# Reading a cupin surface, one substitution at a time

The target is a cupin domain protein from the bacterium Gimesia aquarii. Cupins are known for their compact beta-barrel fold.

Target sequence: MAEESESLKDASHLYEVECTQYHAERPGFRIIELQISPTQSVPWHFHNHIQDAFYVIEGTLKIFLQDPKEEVILAPGNTYSVRPHRPHLVTNAGKTSATFLVLQGIGEYDFVPLGSNEE

The starting binder is a 91-residue helical miniprotein.

Starting design: GDEEEEEFIELSVRRFEDALEEIADESDDDDELFDRIRAEFREMLDLARRLGPRFRAPFLIELILAALDYLDPDQHARFFRAFVEYLERRQ

Structure prediction before any mutation:
């Protein structure tokens, strides 16, 4: 069994979403809009350098976090930020599509999946 | 209605951009420029909270992009941090 978590510069092959739109890509900062169905998720992962700021546009998100363990539910207009190195899982808590912004900075984007160590 | 909120956003963004242009013309110091842009941006974030959820996101995006256009790239990380701090204080 592989013990390694690979730091990825592009995670698009690890999960599916309904829509992705890039509103901004600047050095060390980007704004992405994602839309996920009730059965889609952004799998457990963390970032080495960037902080995420989530902003819900439509629908409902549920974010599961570790270090410490936490669960948050975000309705339209709600926000939540996740510091570097904090593992999180982004899910749709509703029965319709959820649309949200992810504002990402400061620094180089990466994605470190936790899939092989799901305990 | 929707048409009224769209017009409000358009006028508010235009007002914000005009204010940023004036701030940029008046400021001789990078820190003063940043602080004044941050203050104006925070006023607009407070205004954005009055919009329905559907319209807040495009308004926020336009406000962020406008502010970044007046800040040197080495200030973008500082601006992002200030924005996150604003969001955390409103939770």
């Amino acid at each position: 069994m592989a013990e390694e978590s690979e730091s990825l510069k592009d995670a698009s092959h690890l999960y599916e979403v309904e829509c992705t739109q890039y509103h901004a890509e600047r050095p060390g900062f980007r704004i992405i809009e994602l839309q996920i169905s009730p059965t889609q998720s952004v799998p457990w992962h963390f970032h080495n350098h960037i902080q995420d700021a989530f902003y819900v546009i439509e629908g409902t998100l549920k974010i599961f976090l570790q270090d410490p363990k936490e669960e948050v539910i975000l309705a339209p207009g709600n926000t939540y930020s996740v510091r570097p190195h904090r593992p999180h899982l982004v899910t749709n808590a509703g029965k319709t599509s959820a649309t949200f912004l992810v504002l990402q900075g400061i620094g180089e984007y990466d994605f470190v999946p936790l899939g092989s160590n799901e305990e | 209605g929707d048409e009224e909120e769209e017009e409000f956003i358009e006028l508010s963004v235009r007002r914000f951009e005009d204010a940023l242009e004036e701030i940029a013309d008046e400021s001789d110091d990078d820190d003063e420029l940043f602080d004044r842009i941050r203050a104006e941006f925070r006023e607009m974030l407070d205004l954005a909270r009055r919009l329905g959820p559907r319209f807040r996101a495009p308004f926020l995006i336009e406000l962020i992009l406008a502010a970044l256009d007046y800040l040197d790239p080495d200030q973008h990380a500082r601006f992002f941090r200030a924005f996150v701090e604003y969001l955390e204080r409103r939770q």

Two of its helices, the third and fourth, do the work at the interface. They lie across target strands and short loops that offer a mostly greasy surface edged with polar groups.

On helix 3 of the binder, Pro53 sat against the target's Pro76, Ala57 against Tyr55 and Ile57, and Leu60 against Tyr55. Further along, Ile61 met His23 and Leu101, Ile64 met Ile31, and Leu68 covered Arg26 and Phe29. On helix 4, Phe80 filled a pocket formed by Phe29, Leu103, Gln104, Gly105 and Ile106. Ala77 touched Ile106, Phe83 touched Leu103, and Leu87 rested on Thr79. Glu88 hydrogen-bonded to Ser81, and Gln91, at the chain's end, hydrogen-bonded to Thr79.

Everything below, from the structures to the verdicts, was computed; nothing was measured at the bench. Each mutant changed one residue of the running best, which was replaced only when a mutant beat it.

## Gln91 to Arg

This substitution at the binder's last residue made almost no difference to predicted affinity, and the running best stayed as it was. Gln91 had hydrogen-bonded to both the backbone and the side chain of the target's Thr79. Arg91 gave up those bonds and lay against Tyr80 instead, while the backbone of the binder's Leu87 picked up a hydrogen bond to Thr79. The new contacts may have made up for the lost ones.

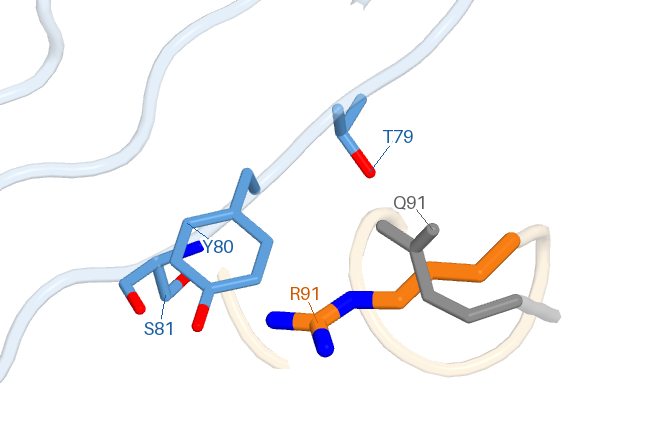
Gln91 to Arg near the target's Thr79, Tyr80 and Ser81, with the old side chain in gray, the new one in orange and the target residues in blue. Each close-up shows one of several predicted models, with close polar atoms joined by dashes; only those that persist from model to model count as bonds in the text.

## Ile64 to Gln

In the middle of helix 3, this mutant scored level with the running best, which was kept. Ile64 had rested on the target's Ile31, one greasy side chain against another. Gln64, which is polar, kept only a faint touch there. A weaker contact would normally suggest weaker predicted binding, and the contacts do not explain why none was seen.

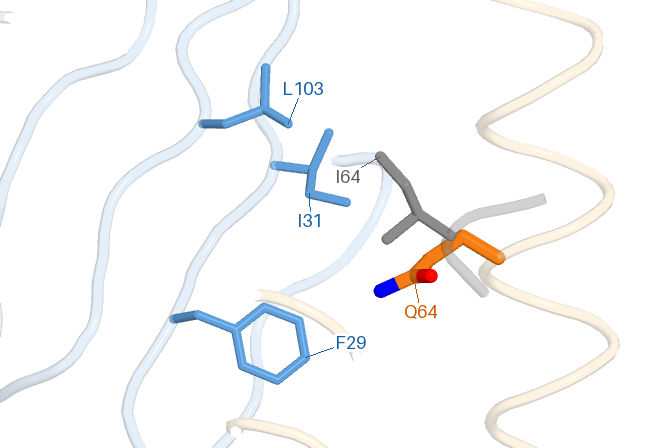
Ile64 to Gln beside the target's Phe29, Ile31 and Leu103.

## Leu68 to Arg

Near the end of helix 3, this substitution brought a large predicted loss, so Leu68 was retained. Leu68 had covered the target's Arg26 and Phe29. With Arg68 the model could no longer settle on a reliable placement of the binder, so there are no new contacts to read. A likely reason is charge: the substitution put a second positive side chain next to Arg26.

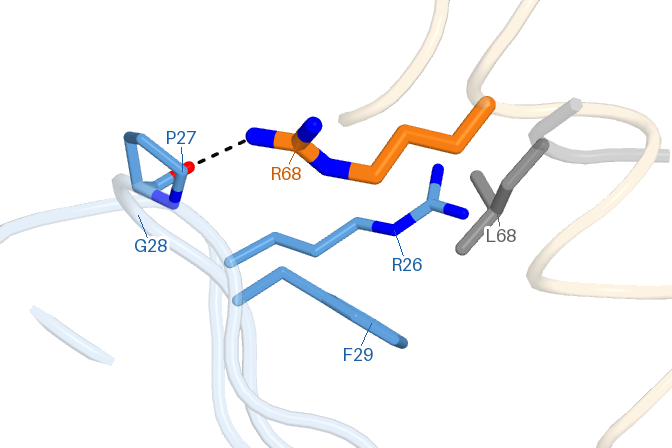
Leu68 to Arg near the target's Arg26, Pro27, Gly28 and Phe29.

## Pro53 to Ser

At the start of helix 3, the serine mutant underperformed the running best in silico, and the proline stayed. Pro53 had pressed against the target's Pro76. Ser53 only grazed Pro76 and Ile57. Elsewhere, the binder's Leu65 came to rest on Ala24 and Gln91 settled more closely on Thr79, but these gains did not rescue the score. Serine is smaller and more polar than proline, which probably made it a poorer partner for Pro76.

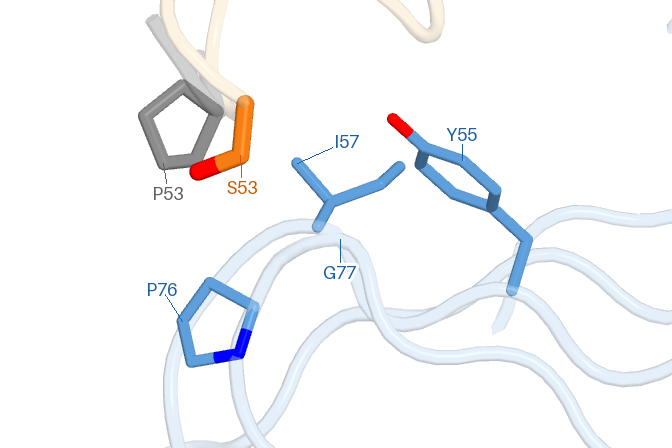
Pro53 to Ser near the target's Tyr55, Ile57, Pro76 and Gly77.

## Phe80 to Val

On helix 4, swapping phenylalanine for valine was expected to reduce affinity greatly, and the change was dropped. Phe80 had been the busiest residue in the interface, touching Phe29, Leu103, Gln104, Gly105 and Ile106 of the target. With Val80 the predicted complex lost its dependable pose. Valine is still greasy, so the loss probably reflects its smaller size and missing aromatic ring.

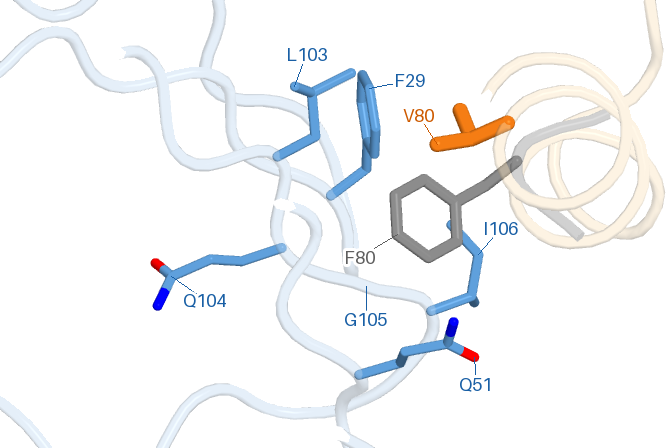
Phe80 to Val in the pocket of the target's Phe29, Gln51, Leu103, Gln104, Gly105 and Ile106.

## Glu88 to Arg

Toward the end of helix 4, this reversal of charge left the mutant far inferior by the score, and Glu88 was kept. Glu88 had hydrogen-bonded to the target's Ser81. Arg88 formed no such bond and made only slight contact with Thr79. Losing the hydrogen bond probably contributed, though a loss this large may involve more than the contacts show.

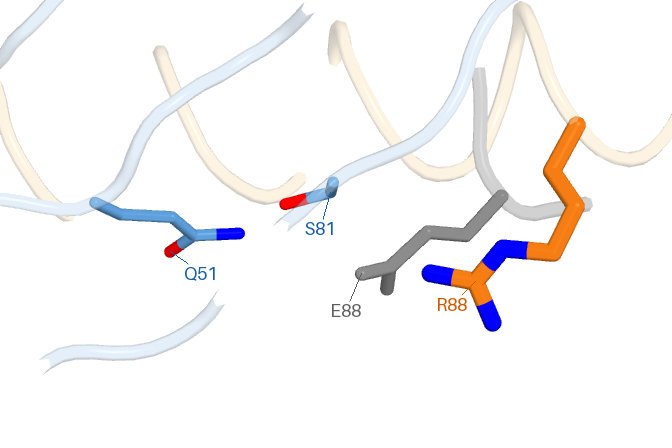
Glu88 to Arg near the target's Gln51 and Ser81.

## Phe80 to Ile

A second substitution at position 80, this time to isoleucine, again gave much weaker predicted binding, and Phe80 stayed in place. The contacts at stake were the same: Phe29, Leu103, Gln104, Gly105 and Ile106 on the target. As with valine, no trustworthy pose came out of the model. Isoleucine is bulkier than valine but has no ring either, which hints that the pocket prefers an aromatic side chain to a merely greasy one.

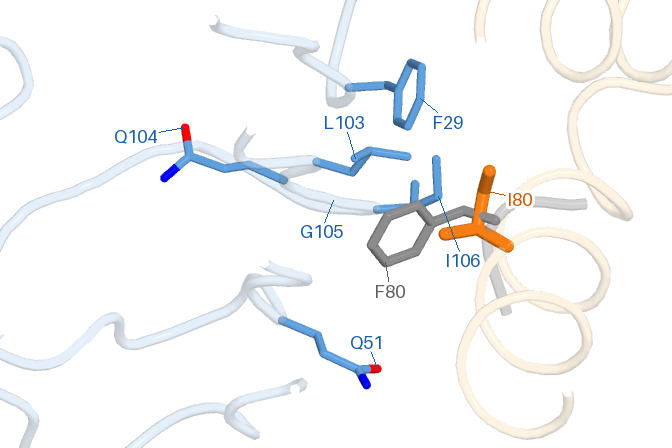
Phe80 to Ile in the pocket of the target's Phe29, Gln51, Leu103, Gln104, Gly105 and Ile106.

## Ile61 to Thr

In the middle of helix 3, the threonine mutant showed a predicted loss, and the isoleucine was retained. Ile61 had rested on the target's His23 and Leu101. Thr61 left both and touched Ile31 instead. Some neighbors adjusted: the binder's Ala57 reached Leu101, Leu65 reached Ala24, and Gln91 settled against Thr79. Threonine's smaller, more polar side chain was probably a weaker match for this greasy patch.

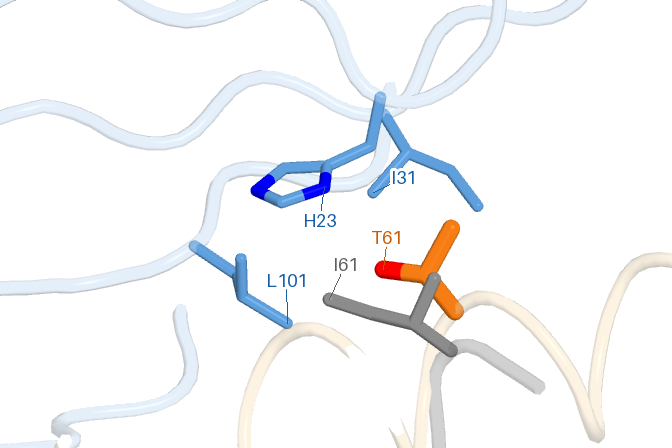
Ile61 to Thr near the target's His23, Ile31 and Leu101.

## Phe80 to Trp

The tryptophan mutant outperformed the running best in silico and replaced it, so Trp80 was carried forward. Trp80 kept every target contact that Phe80 had made, added Ala53, and hydrogen-bonded to the backbone of Gly105. On helix 3, the backbone of Pro53 gained a hydrogen bond to Tyr55, Ile61 now also reached Ile31, and Leu65 met Ala24. Ala77 let go of Ile106. Tryptophan is a larger aromatic that can also hydrogen-bond through its side chain, which phenylalanine cannot, and this probably accounts for at least part of the gain.

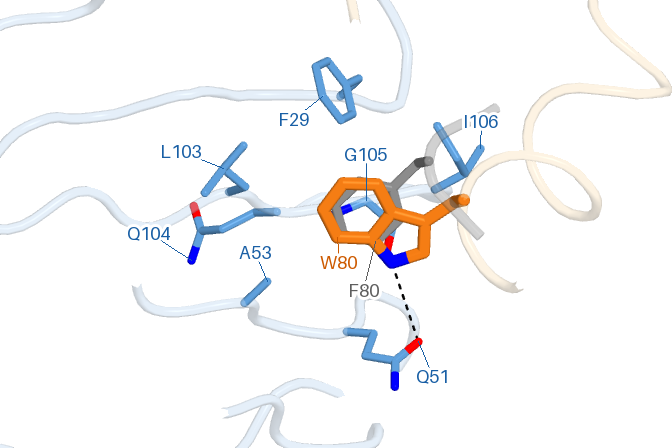
Phe80 to Trp among the target's Phe29, Gln51, Ala53, Leu103, Gln104, Gly105 and Ile106.

## Ile61 to Ala

Made in the Trp80 design, this substitution caused a steep drop in predicted affinity and was not kept. Ile61 was by then touching His23, Ile31 and Leu101 of the target. Ala61 held on to His23 alone. Alanine is greasy too, so the likeliest problem is size: the short side chain left Ile31 and Leu101 without a partner.

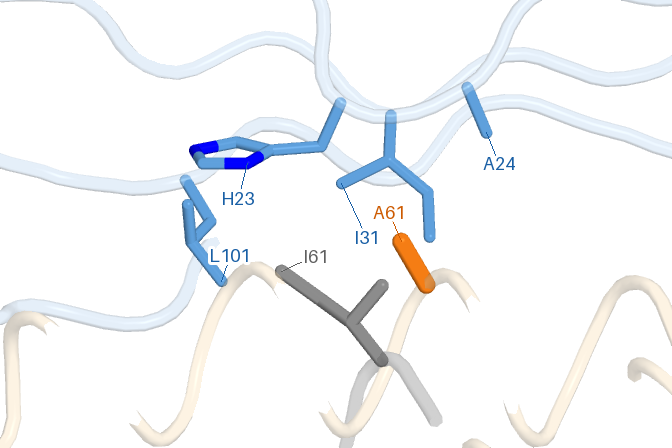
Ile61 to Ala near the target's His23, Ala24, Ile31 and Leu101.

## Ile61 to Thr, with Trp80 in place

Tried again in the new background, threonine at position 61 was much worse than the running best by the score, and Ile61 stayed. Thr61 kept Ile31 but lost His23 and Leu101, while the binder's Pro53 gained a contact with Ile57. The predicted penalty was larger than in the Phe80 background. One possible reason is that Ile61 had more to lose here, since it had since added Ile31 to its contacts.

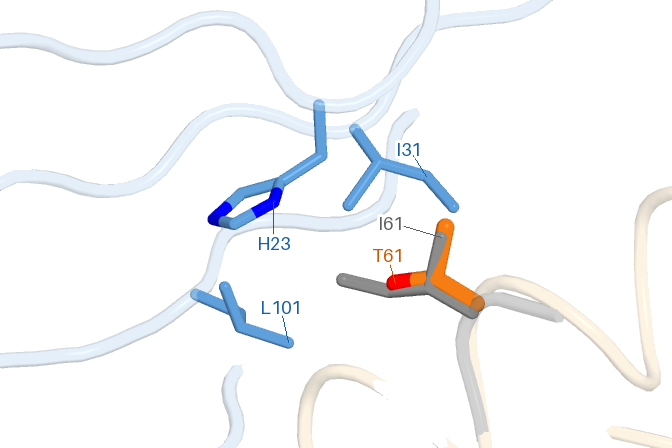
Ile61 to Thr in the Trp80 design, near the target's His23, Ile31 and Leu101.

## Leu87 to Lys

Near the end of helix 4, lysine was expected to reduce affinity sharply, and Leu87 was kept. Leu87 had rested on the target's Thr79, which Lys87 hardly met. Changes appeared farther away as well: the binder's Ala77 regained Ile106, but Arg56 lost Tyr55 and His76 lost Ile106. A charged side chain probably suits this spot less well than a greasy one, though the scattered losses may matter as much.

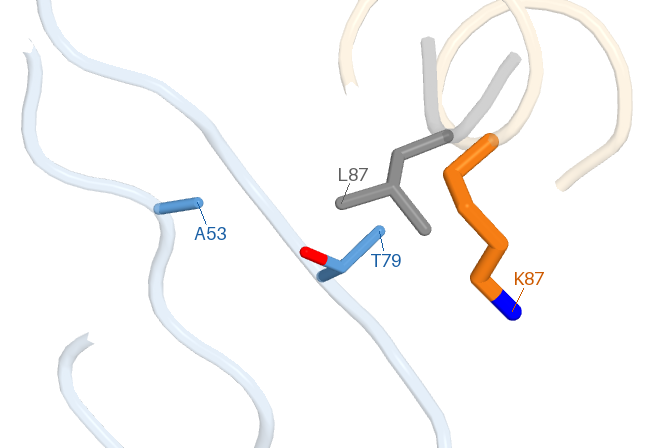
Leu87 to Lys near the target's Ala53 and Thr79.

## Leu65 to Thr

On helix 3, the threonine mutant was superior by the score and became the running best, so Thr65 joined Trp80. Leu65 had sat against the target's Ala24 and Arg26. Thr65 touched both only lightly. A predicted gain alongside thinner contact is surprising, and the contacts do not explain it. Perhaps a smaller, more polar side chain is simply more at ease beside a charged arginine.

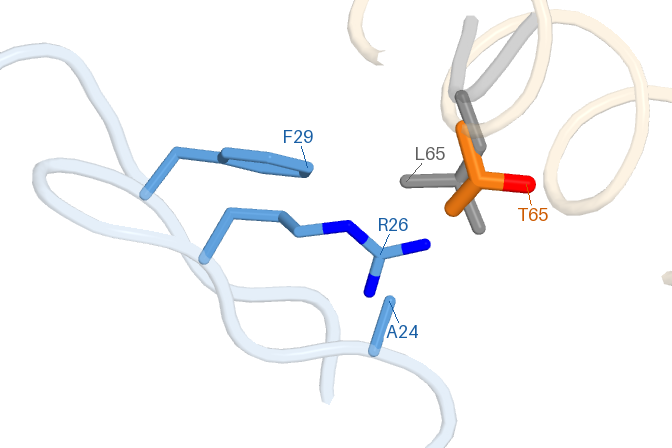
Leu65 to Thr near the target's Ala24, Arg26 and Phe29.

## Glu6 to Arg

On helix 1, turning a negative side chain into a positive one left predicted affinity essentially unchanged, and the running best stood. Neither Glu6 nor Arg6 had a lasting contact with the target. The neutral result fits a position that lies away from the interface.

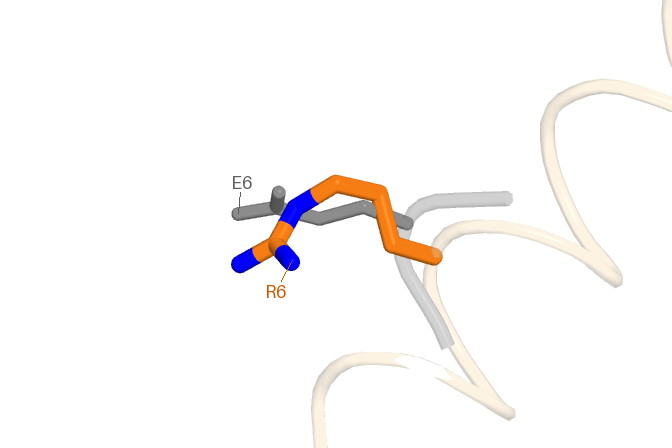
Glu6 to Arg on helix 1, with no target residue close enough to be drawn.

## Pro53 to Trp

At the start of helix 3, tryptophan produced a large predicted loss, and the proline was retained. In the running best, Pro53 touched the target's Pro76 and Gly77, and its backbone hydrogen-bonded to Tyr55. Trp53 kept that backbone bond but lost Pro76 and Gly77, and the binder's Ala57 came away from Tyr55. The tryptophan was probably too bulky for the space that proline had filled.

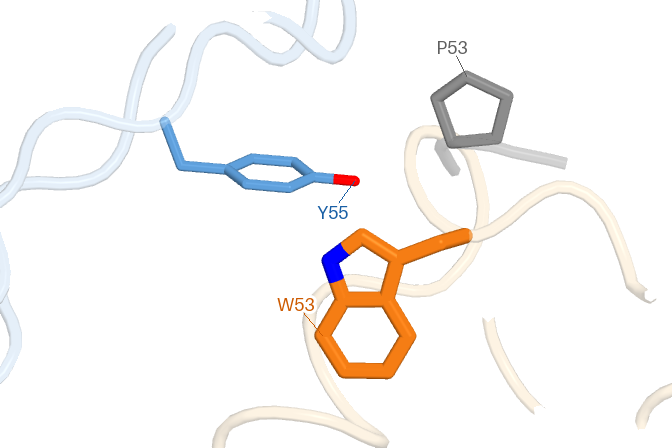
Pro53 to Trp near the target's Tyr55, with the old binder laid onto the new pose.

## Arg90 to Asn

One residue before the chain's end, this mutant was on a par with the running best, which stayed unchanged. Neither Arg90 nor Asn90 had a steady contact with the target. The neighboring Gln91 lost its hydrogen bond to the side chain of Thr79, with no visible cost in the prediction.

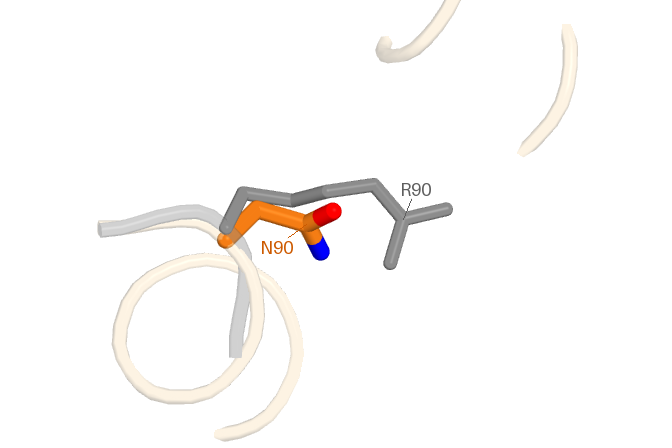
Arg90 to Asn near the binder's end, with no target residue close enough to be drawn.

## Ala57 to Gln

On helix 3, glutamine in place of alanine made predicted binding far weaker, and Ala57 was kept. The small Ala57 had nestled against Tyr55, Ile57 and Leu101 of the target. With Gln57 the model found no pose it could stand behind. Glutamine is both larger and more polar than alanine, and this mutant alone cannot say which property did the harm.

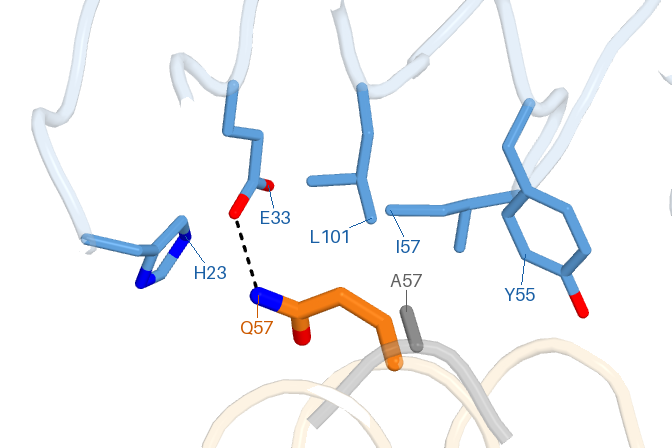
Ala57 to Gln near the target's His23, Glu33, Tyr55, Ile57 and Leu101.

## Arg56 to Leu

Also on helix 3, leucine at position 56 was greatly inferior by the score, and the arginine stayed. Arg56 had lain against the target's Tyr55, which Leu56 scarcely reached. The surroundings shifted too. Pro53 moved onto Tyr55 and Ile57 but lost its backbone hydrogen bond to Tyr55, Leu60 left Tyr55, Gln91 lost its bond to the Thr79 side chain, and Val84 gained Ala53. Arginine's greater length probably helped it cover the tyrosine.

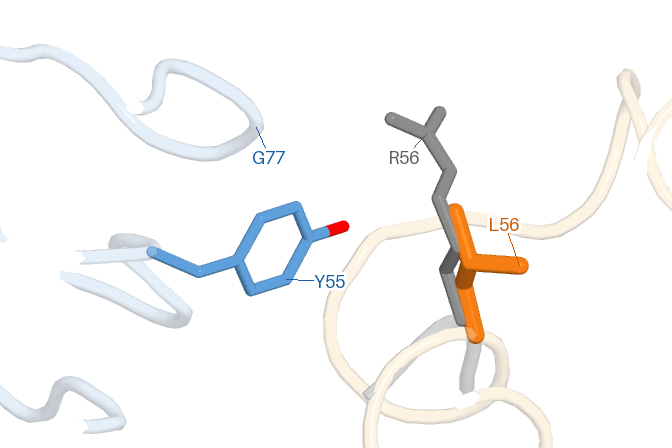
Arg56 to Leu near the target's Tyr55 and Gly77.

## Ala57 to Leu

Leucine at position 57 also brought a large predicted loss, and Ala57 remained. The contacts at risk were again Tyr55, Ile57 and Leu101, and once more the model gave no dependable pose. Leucine is larger than alanine but not polar, so together with the glutamine result this points to size as the likely problem.

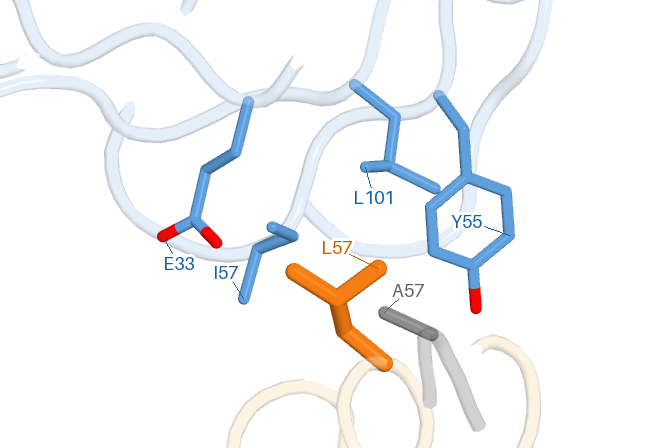
Ala57 to Leu near the target's Glu33, Tyr55, Ile57 and Leu101.

## The best design

The overall best was the design carrying Phe80 to Trp and Leu65 to Thr, with a large predicted gain over the start.

Final design: GDEEEEEFIELSVRRFEDALEEIADESDDDDELFDRIRAEFREMLDLARRLGPRFRAPFLIELITAALDYLDPDQHARFWRAFVEYLERRQ

In its modelled complex, Trp80 filled its pocket and hydrogen-bonded to the backbone of Gly105. Ala57, Leu60 and Arg56 gathered around the target's Tyr55, and Ile61 spanned His23, Ile31 and Leu101. At the edges, the binder's Asp69 formed a salt bridge with Arg26, and Glu88 hydrogen-bonded to Ser81.

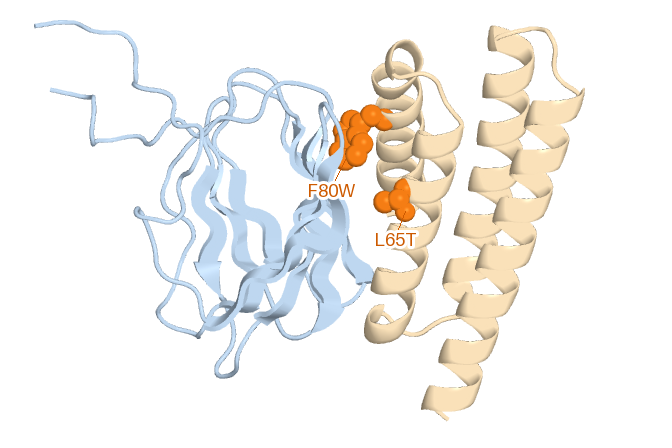
The whole final complex, with the target in pale blue, the binder in pale orange, and the side chains that differ from the start, Trp80 and Thr65, as orange spheres.

## What this target wants from a binder

The predictions favor a large aromatic at position 80, in the pocket lined by Phe29, Leu103, Gln104, Gly105 and Ile106. Tryptophan did best there, phenylalanine came next, and the ringless valine and isoleucine fell far behind.

Helix 3 calls for a careful fit. Position 57 favors a small alanine against Tyr55, Ile57 and Leu101, since both larger side chains failed in the model. Position 61 favors isoleucine, because alanine and threonine each gave up contacts and lost predicted affinity. Position 53 favors proline over both the smaller serine and the much larger tryptophan. Position 56 favors arginine against Tyr55, and position 68 favors leucine, with a positive charge beside Arg26 best avoided.

On helix 4, the predictions favor a greasy leucine at 87 and a glutamate at 88 to bond with Ser81. Each rests on a single failed alternative, so other side chains remain open.

Position 65 is a reminder that more contact is not always better: threonine beat leucine there while touching less. Positions 6, 64, 90 and 91 tolerated the one change tried at each, which makes them reasonable places to vary the binder for other purposes. Whether any of these designs binds in reality remains unknown.